Redesigning a minibinder against a copper amine oxidase

The starting design is a 69-residue minibinder that rests its second and third helices against a largely loop-built surface of a copper amine oxidase from Xanthomonadaceae. The structures and the changes in binding described here all come from computation, and none has been measured.

The target, possibly one domain of the enzyme: MVVHKTPTCGCCGLWVDHVREAGFPVEVHDMDDLGPVKQRLGIPYGKGSCHTAEVDGYAIEGHVPAQDIKRLLAERPDARGLVLPGMPMGSPGMEMPDGRSQPYTVELVRPDGSTEAFASH

The starting binder: GNEYDYERLARDFAQETMEEFGISEEEVPREYLERMFASVSSPEDFENFQKTFREMMEFIEEEKRRRRQ

The two are predicted to dock like this:
Amino acid sequence: MVVHKTPTCGCCGLWVDHVREAGFPVEVHDMDDLGPVKQRLGIPYGKGSCHTAEVDGYAIEGHVPAQDIKRLLAERPDARGLVLPGMPMGSPGMEMPDGRSQPYTVELVRPDGSTEAFASH
Amino acid sequence: GNEYDYERLARDFAQETMEEFGISEEEVPREYLERMFASVSSPEDFENFQKTFREMMEFIEEEKRRRRQ
Repeated sequence: MVVHKTPTCGCCGLWVDHVREAGFPVEVHDMDDLGPVKQRLGIPYGKGSCHTAEVDGYAIEGHVPAQDIKRLLAERPDARGLVLPGMPMGSPGMEMPDGRSQPYTVELVRPDGSTEAFASH
Repeated sequence: GNEYDYERLARDFAQETMEEFGISEEEVPREYLERMFASVSSPEDFENFQKTFREMMEFIEEEKRRRRQ
């Protein structure tokens, strides 16, 4: 898995720890501007987050739980990848010390850039 | 400076939004907030932050309302 992030993104690093613990080998690429990577991978405008990863030809945008990545790779749909916009409270890398978590939905990005629900948390 | 400081913009937005919702730093730790601010580095990041931070505040406020019932 290749993960692109800014050098100062602490929650991105915590997400990398999460996916490494789930068994993904990770190569981290620090950069100042993720725009070109997001454009190359076809991340829809407004669906972006603070880091952008790629694995087996799929984009993984944002704080996507490792279980959803594993399901994606098992099913291998015709898609660009998964997006979790922003930094939802309680998502991997965004855990509250008290354990509070807001609901969030990981979305599948179709080849045309439209999205559909993939996993609800 | 003359460049946009997106971390500062995110911090100011969060403070204003927390005041709007009546949510204090006792409810959302400063260290947690600072990690969020440090991840905001572009206009697109800031737009996404504004939307998702407001959603987080709405969730916390709704949770507080339910506890009063």

The binder's helix 2 sets Y32 and M36 against target M94, while helix 3 gathers M56, F59 and I60 around target M89. Each mutant is made from, and compared with, the best design so far, called the current lead.

What happens with E3->P, S41->N and T52->S? E3 has no steady target contact, loop residue S41 grazes target T6, and T52 in helix 3 rests on target G86. The mutant is predicted to bind more tightly and becomes the current lead. N41 hydrogen-bonds to target T6 and S52 to the backbone of target M87. Either bond could explain the gain.

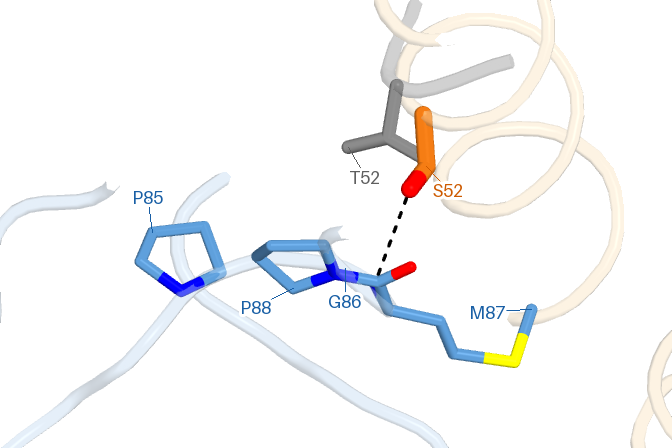
T52->S beside target G86 and M87, with the old side chain gray, the new one orange and target residues blue. The close-ups each come from a single predicted structure, whose polar contacts are dashed; the text counts only contacts that most of the models share.

How do Y32->I and I60->L fare? Y32 lies along target M94, E95 and M96 and hydrogen-bonds to the M94 backbone, while I60 touches target M89. The pair is expected to hurt. L60 keeps its contact, but isoleucine has no hydroxyl, and position 32 loses its hydrogen bond, a plausible cause.

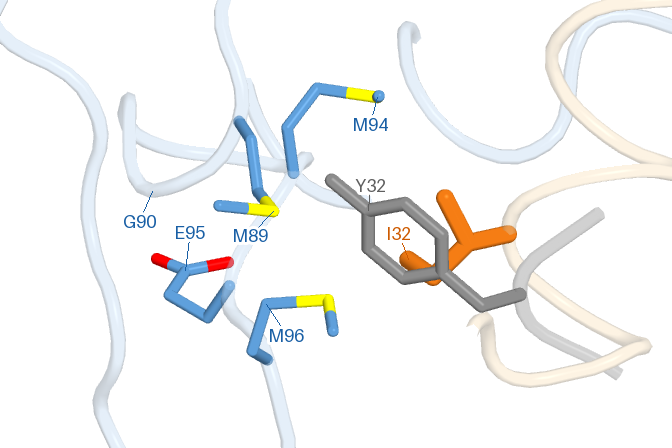
Y32->I beside target M94, E95 and M96.

What about P29->S, R35->K and M56->L? Loop residue P29 meets target M96 and P97, R35 in helix 2 meets target L14, and M56 meets target M89. These mutations are predicted to destabilize the complex greatly. K35 bonds to the backbone of target G93, but Y32 switches backbone partners and M36 leaves target M94, suggesting that helix 2 sits differently.

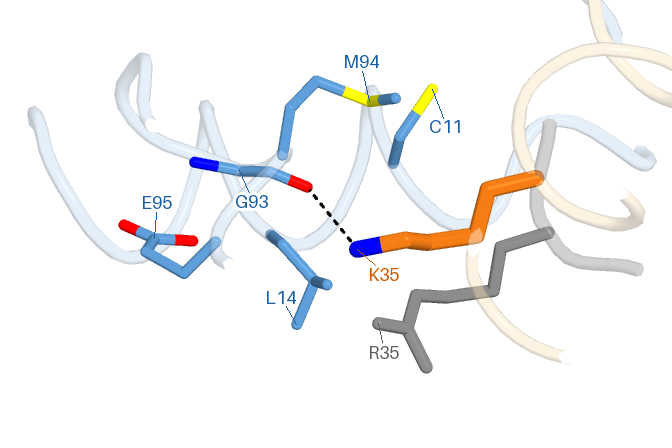
R35->K near target L14 and G93.

What follows from R35->H, E44->N and E63->D? R35 leans on target L14; in helix 3, E44 has no steady partner and E63 touches target R100. A much weaker binder is expected. H35 reaches target C9 and C11, N44 meets target Y45, and D63 forms a salt bridge with target R100. Lost hydrogen bonds to target T6 and T8 may outweigh these additions.

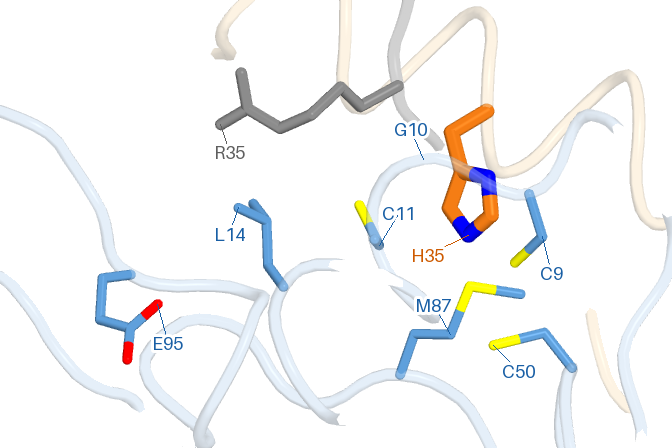
R35->H near target C9, C11 and L14.

How does Y32->I behave alongside E7->R? E7 in helix 1 has no lasting contact, whereas Y32 bonds to the backbone of target M94. This mutant is predicted to bind more weakly. R7 finds no partner and I32 retains only target M96, which again points to the missing tyrosine.

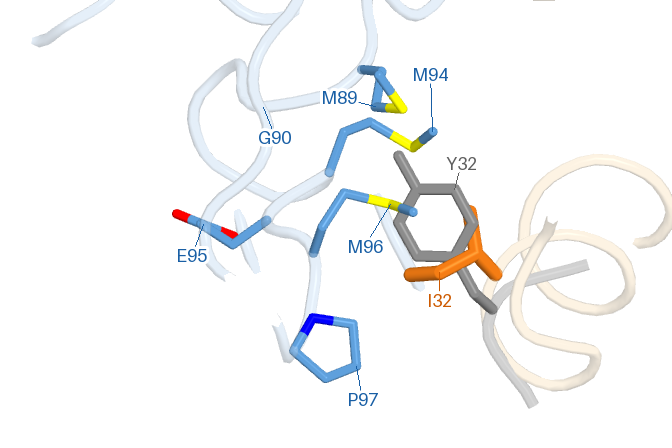
Y32->I with target residues M94 through P97.

What do E27->I, D45->V and F59->M do? The loop backbone at E27 bonds to target R100, D45 in helix 3 skims target S49, and F59 covers target M89 and S101 through P103. The set is predicted to destabilize the complex. V45 settles on target S49, but I27 loses the backbone bond and M59 misses target P103. A flexible chain may cover this patch less well than a flat ring.

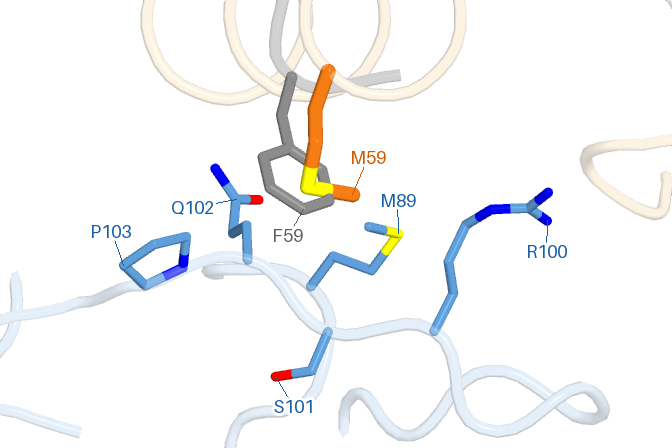
F59->M beside target M89 and R100 through P103.

What if Y32->I comes with A38->G, S39->A and E61->Q? Y32 bonds to target M94, the A38 backbone bonds to target T8, S39 touches target C50, and E61 has no steady contact. The combination is expected to hurt. G38 keeps its bond and A39 adds target M87, but I32 lacks the tyrosine's hydrogen bond. That recurring loss is the likeliest cause, and it could mask a useful companion mutation.

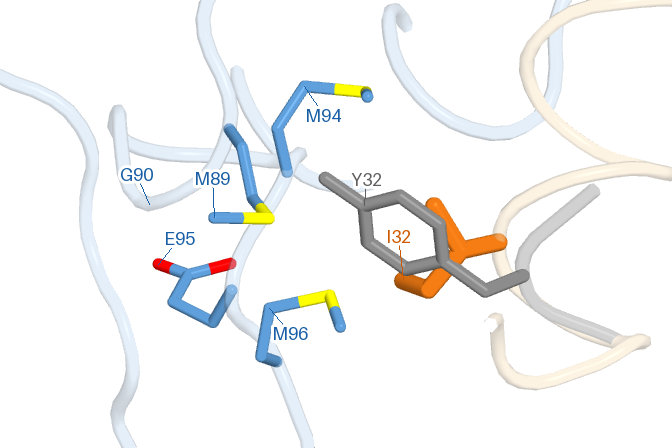
Y32->I near target M89, M94 and M96.

Where do N2->P, D12->E, E27->D and N41->R take the design? N2 and D12 have no steady contacts, the E27 backbone bonds to target R100, and N41 bonds to target T6. They are predicted to stabilize the complex, and all four enter the current lead. D27 keeps the backbone bond, R41 bonds to target T8 while touching T6, and E63 gains a salt bridge with target R100. P2 and E12 still make no steady contact, and no single mutation can be credited.

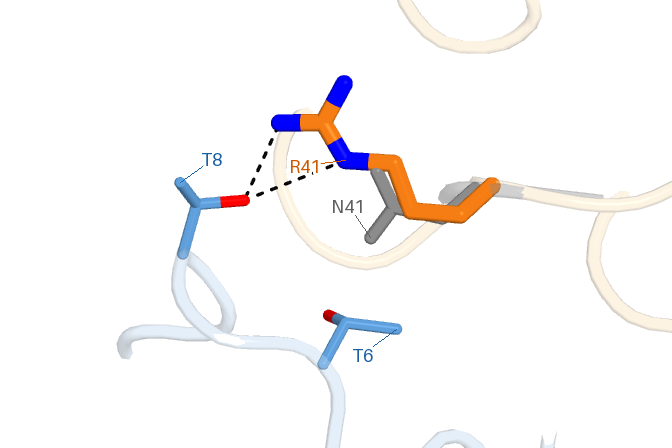
N41->R beside target T6 and T8.

What comes of D27->S, R35->I and N48->D? D27 bonds to target R100, R35 brushes target G10, C11, L14 and E95, and N48 in helix 3 bonds to the backbone of target G48. The mutant is predicted to bind far more weakly, with no reliable placement from which to read contacts. One possibility is that aspartate cannot replace the asparagine amide as a hydrogen-bond donor.

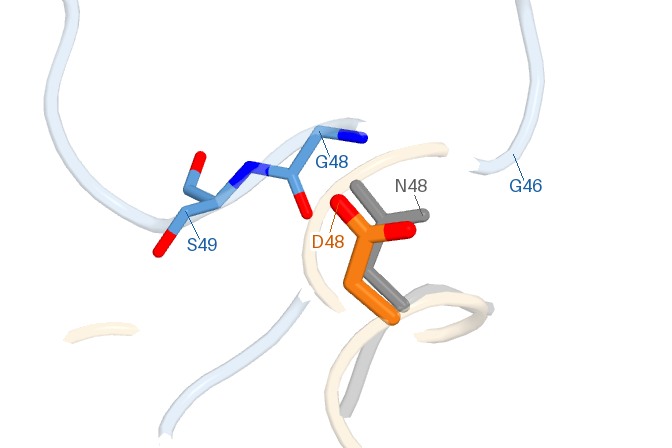
N48->D near target G46, G48 and S49, with the mutant laid onto the earlier design's pose.

How does helix 3 respond to N48->H, F49->V and F59->S? N48 bonds to target G48, F49 touches target M87, and F59 spans target M89 and S101 through P103. This is expected to hurt badly. V49 keeps its contact, but H48 trades the backbone bond for contact with target S49, and little S59 hardly reaches the target. Both losses probably matter.

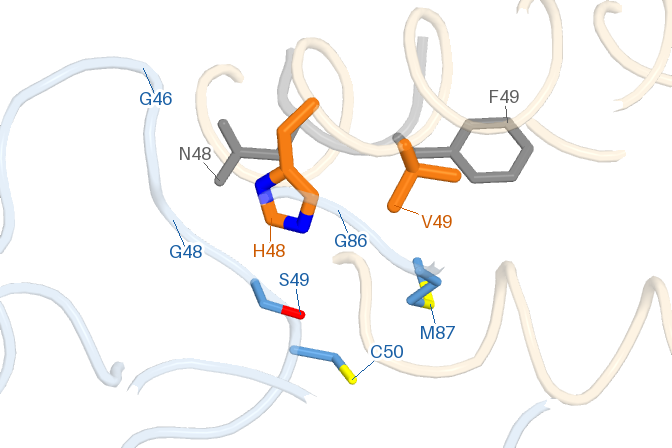
N48->H and F49->V near target G48, S49 and M87.

What is the effect of R35->H, M36->L and D45->L? M36 lies against target M87 and M94, while R35 only skims the target around C11 and D45 grazes target S49. The result is expected to be a much weaker binder. L36 keeps both methionines, H35 stays marginal and L45 rests on target S49. However, Y32 loses its bond to target M94 and F49 leaves target M87, so the harm may be indirect.

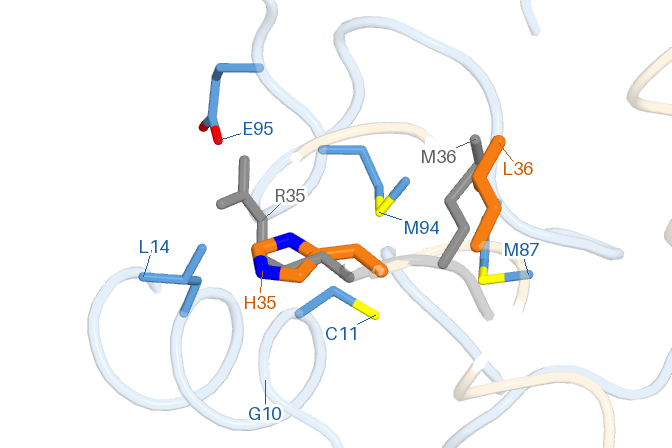
M36->L and R35->H near target C11, L14, M87 and M94.

And M36->W, R41->Y and M56->L? M36 touches target M87 and M94, R41 engages target T6 and T8, and M56 touches target M89. They are predicted to destabilize the complex severely. Y41 bonds to target D32 and L56 keeps its contact, but W36 loses target M94, and the bonds from Y32 and N48 to target M94 and G48 disappear. The bulky tryptophan may push its neighbors out of position.

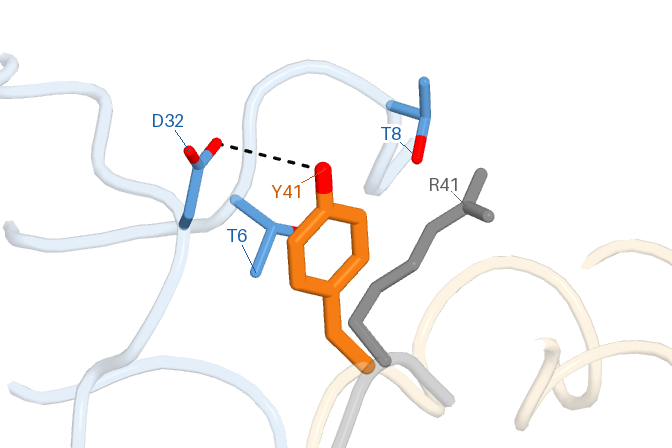
R41->Y beside target T6, T8 and D32.

What happens with P29->M and M56->W? P29 rests on target M96 and P97, and M56 on target M89. The mutant is predicted to bind much more weakly, and its position on the target is uncertain. Losing proline might loosen the loop, or tryptophan might crowd the interface, but no dependable contacts test either idea.

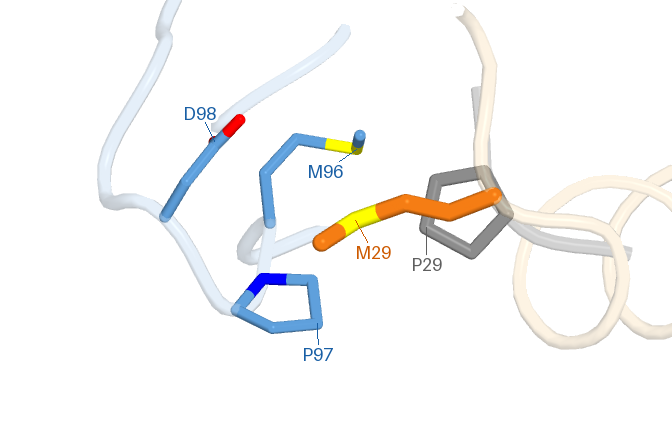
P29->M near target M96, P97 and D98.

How do Y32->F, E47->R, M56->V and F59->M work together? Y32 bonds to target M94, E47 in helix 3 bonds to target Y45, and M56 and F59 share target M89. They are expected to hurt greatly, and no trustworthy bound arrangement emerges. Removing a hydroxyl, reversing a charge and trimming two nonpolar side chains could each contribute.

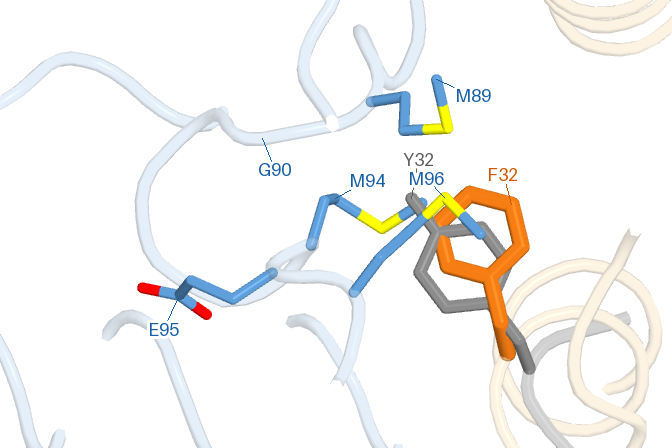
Y32->F near target M94, E95 and M96.

What about S39->A with R41->N? S39 in helix 2 touches target C50, and R41 touches target T6 and bonds to T8. This mutant is expected to be a stronger binder and becomes the current lead. A39 adds target M87, and N41 restores the bond to target T6. A methyl group plausibly suits the sulfur-containing patch better than a hydroxyl, though the two mutations are not tested separately.

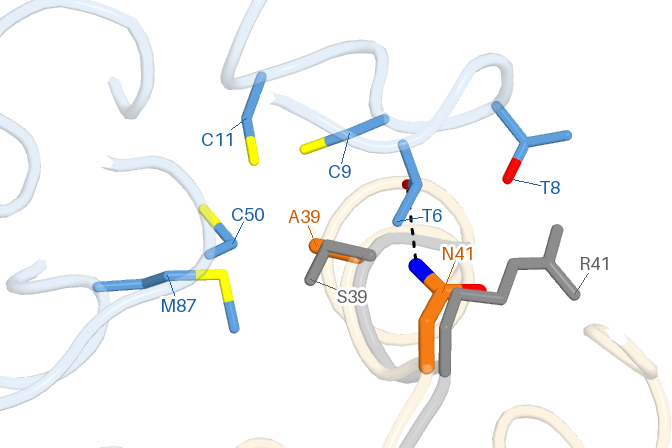
S39->A and R41->N near target T6, T8, C50 and M87.

What do E47->D, S52->E and F59->Y bring? E47 bonds to target Y45, S52 to the backbone of target M87, and F59 covers target M89 and S101 through P103. The set is predicted to destabilize the complex greatly. Y59 adds a bond to the backbone of target S101, but D47 and E52 lose their predecessors' bonds. Aspartate may be too short, and glutamate too large and charged for a spot against the target's backbone.

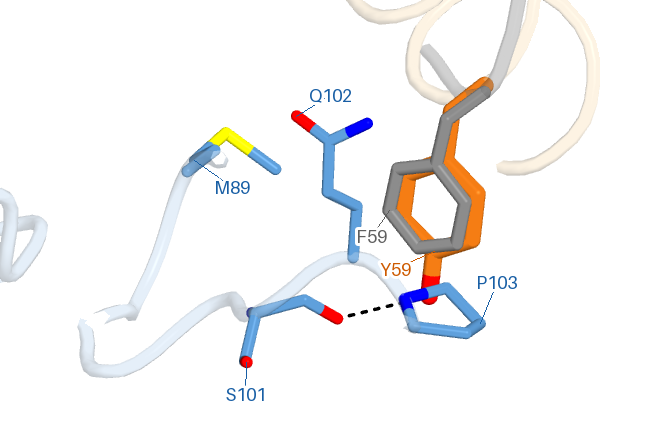
F59->Y beside target M89, S101, Q102 and P103.

How does D45->Y fare with S52->T? D45 lightly touches target S49 and C50, while S52 sits on target G86 and bonds to target M87. The mutant is predicted to bind far more weakly, with no convincing placement. Since the starting design accommodates T52, the large tyrosine is the more natural suspect, although contacts cannot confirm this.

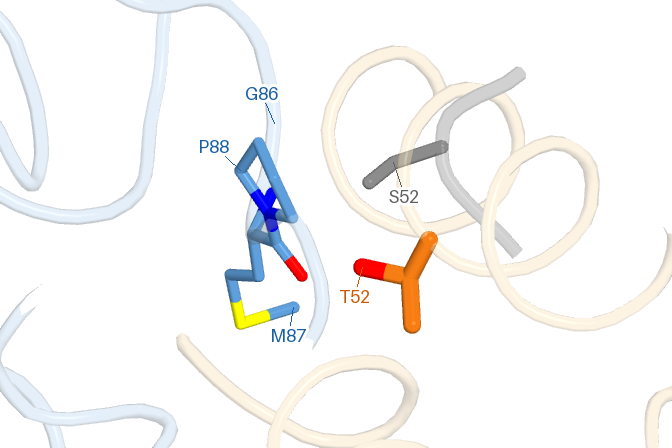
S52->T near target G86, M87 and P88, with the mutant overlaid on the earlier design's pose.

What results from P3->D, N48->A, S52->T and F59->W? P3 has no steady partner, N48 and S52 bond to the target backbone at G48 and M87, and F59 lies on target M89 and S101 through P103. A weaker binder is expected. W59 extends to target R100, but neither A48 nor T52 makes the backbone bond, and the wider ring apparently does not compensate.

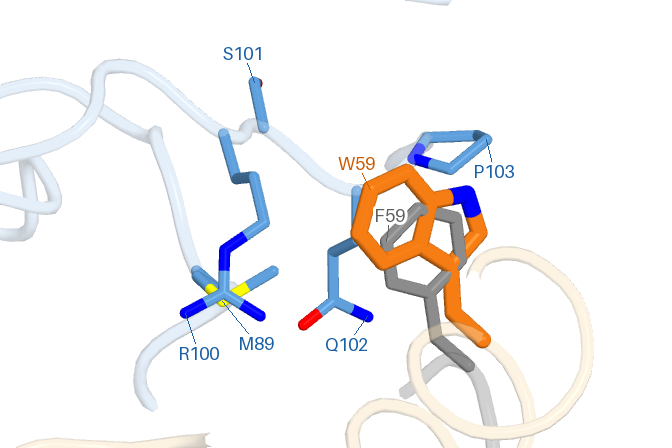
F59->W beside target M89 and R100 through P103.

What happens with A38->N, E44->D and F59->L? A38 grazes target T8 and C9, E44 grazes target K38 and Y45, and F59 spans target M89 and S101 through P103. The mutations are expected to hurt a great deal. N38 bonds to the target backbone at G10, and D44 does so at G46 and G48. Yet L59 holds only target Q102, and N41 loses its bond to target T6. The new bonds seem unable to repay these losses.

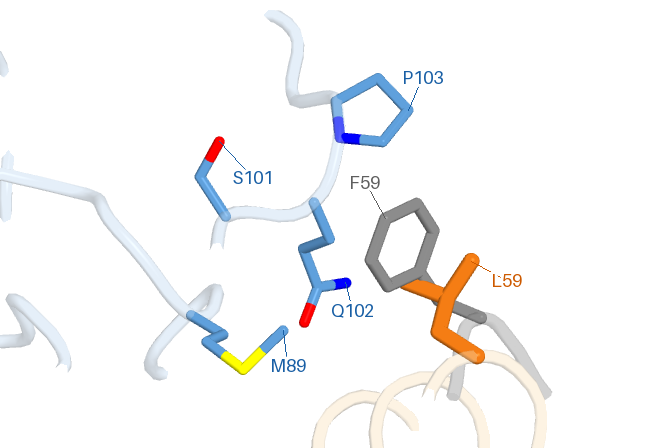
F59->L near target M89, Q102 and P103.

The best design overall is the lead that emerges from S39->A and R41->N. Relative to the start it carries N2->P, E3->P, D12->E, E27->D, S39->A, S41->N and T52->S. It is predicted to bind far more tightly than the starting design, through a confidently modelled interface.

Its sequence: GPPYDYERLAREFAQETMEEFGISEEDVPREYLERMFAAVNSPEDFENFQKSFREMMEFIEEEKRRRRQ

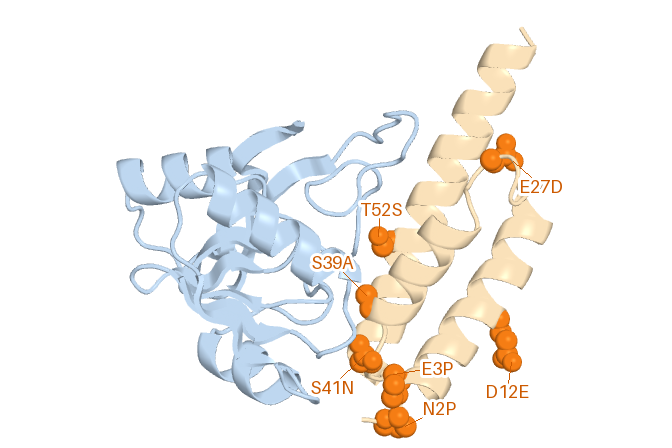
The final complex, with the target pale blue, the binder pale orange and side chains that differ from the start as orange spheres.

The predictions favor a binder that covers the target's methionines with nonpolar surface. P29 and Y32 meet target M96, Y32 and M36 meet target M94, and M36, F49 and a small A39 meet target M87. M56, F59 and I60 surround target M89, with the phenylalanine ring also reaching target S101 through P103.

They also favor polar groups of just the length needed to reach the target's loops. Y32, N48 and S52 bond to the target backbone at M94, G48 and M87, respectively. Around them, N41 bonds to target T6, E47 bonds to target Y45, and both the acidic E63 and the D27 backbone engage target R100.

The predictions disfavor mutants that remove the hydroxyl at binder position 32 or the amide at 48, enlarge S52, put tryptophan at 36 or 56, or replace P29, R35 or F59. Because the mutations come in groups, these preferences remain inferences, but a new contact is repeatedly a poor trade when established packing and backbone hydrogen bonds are lost along with it.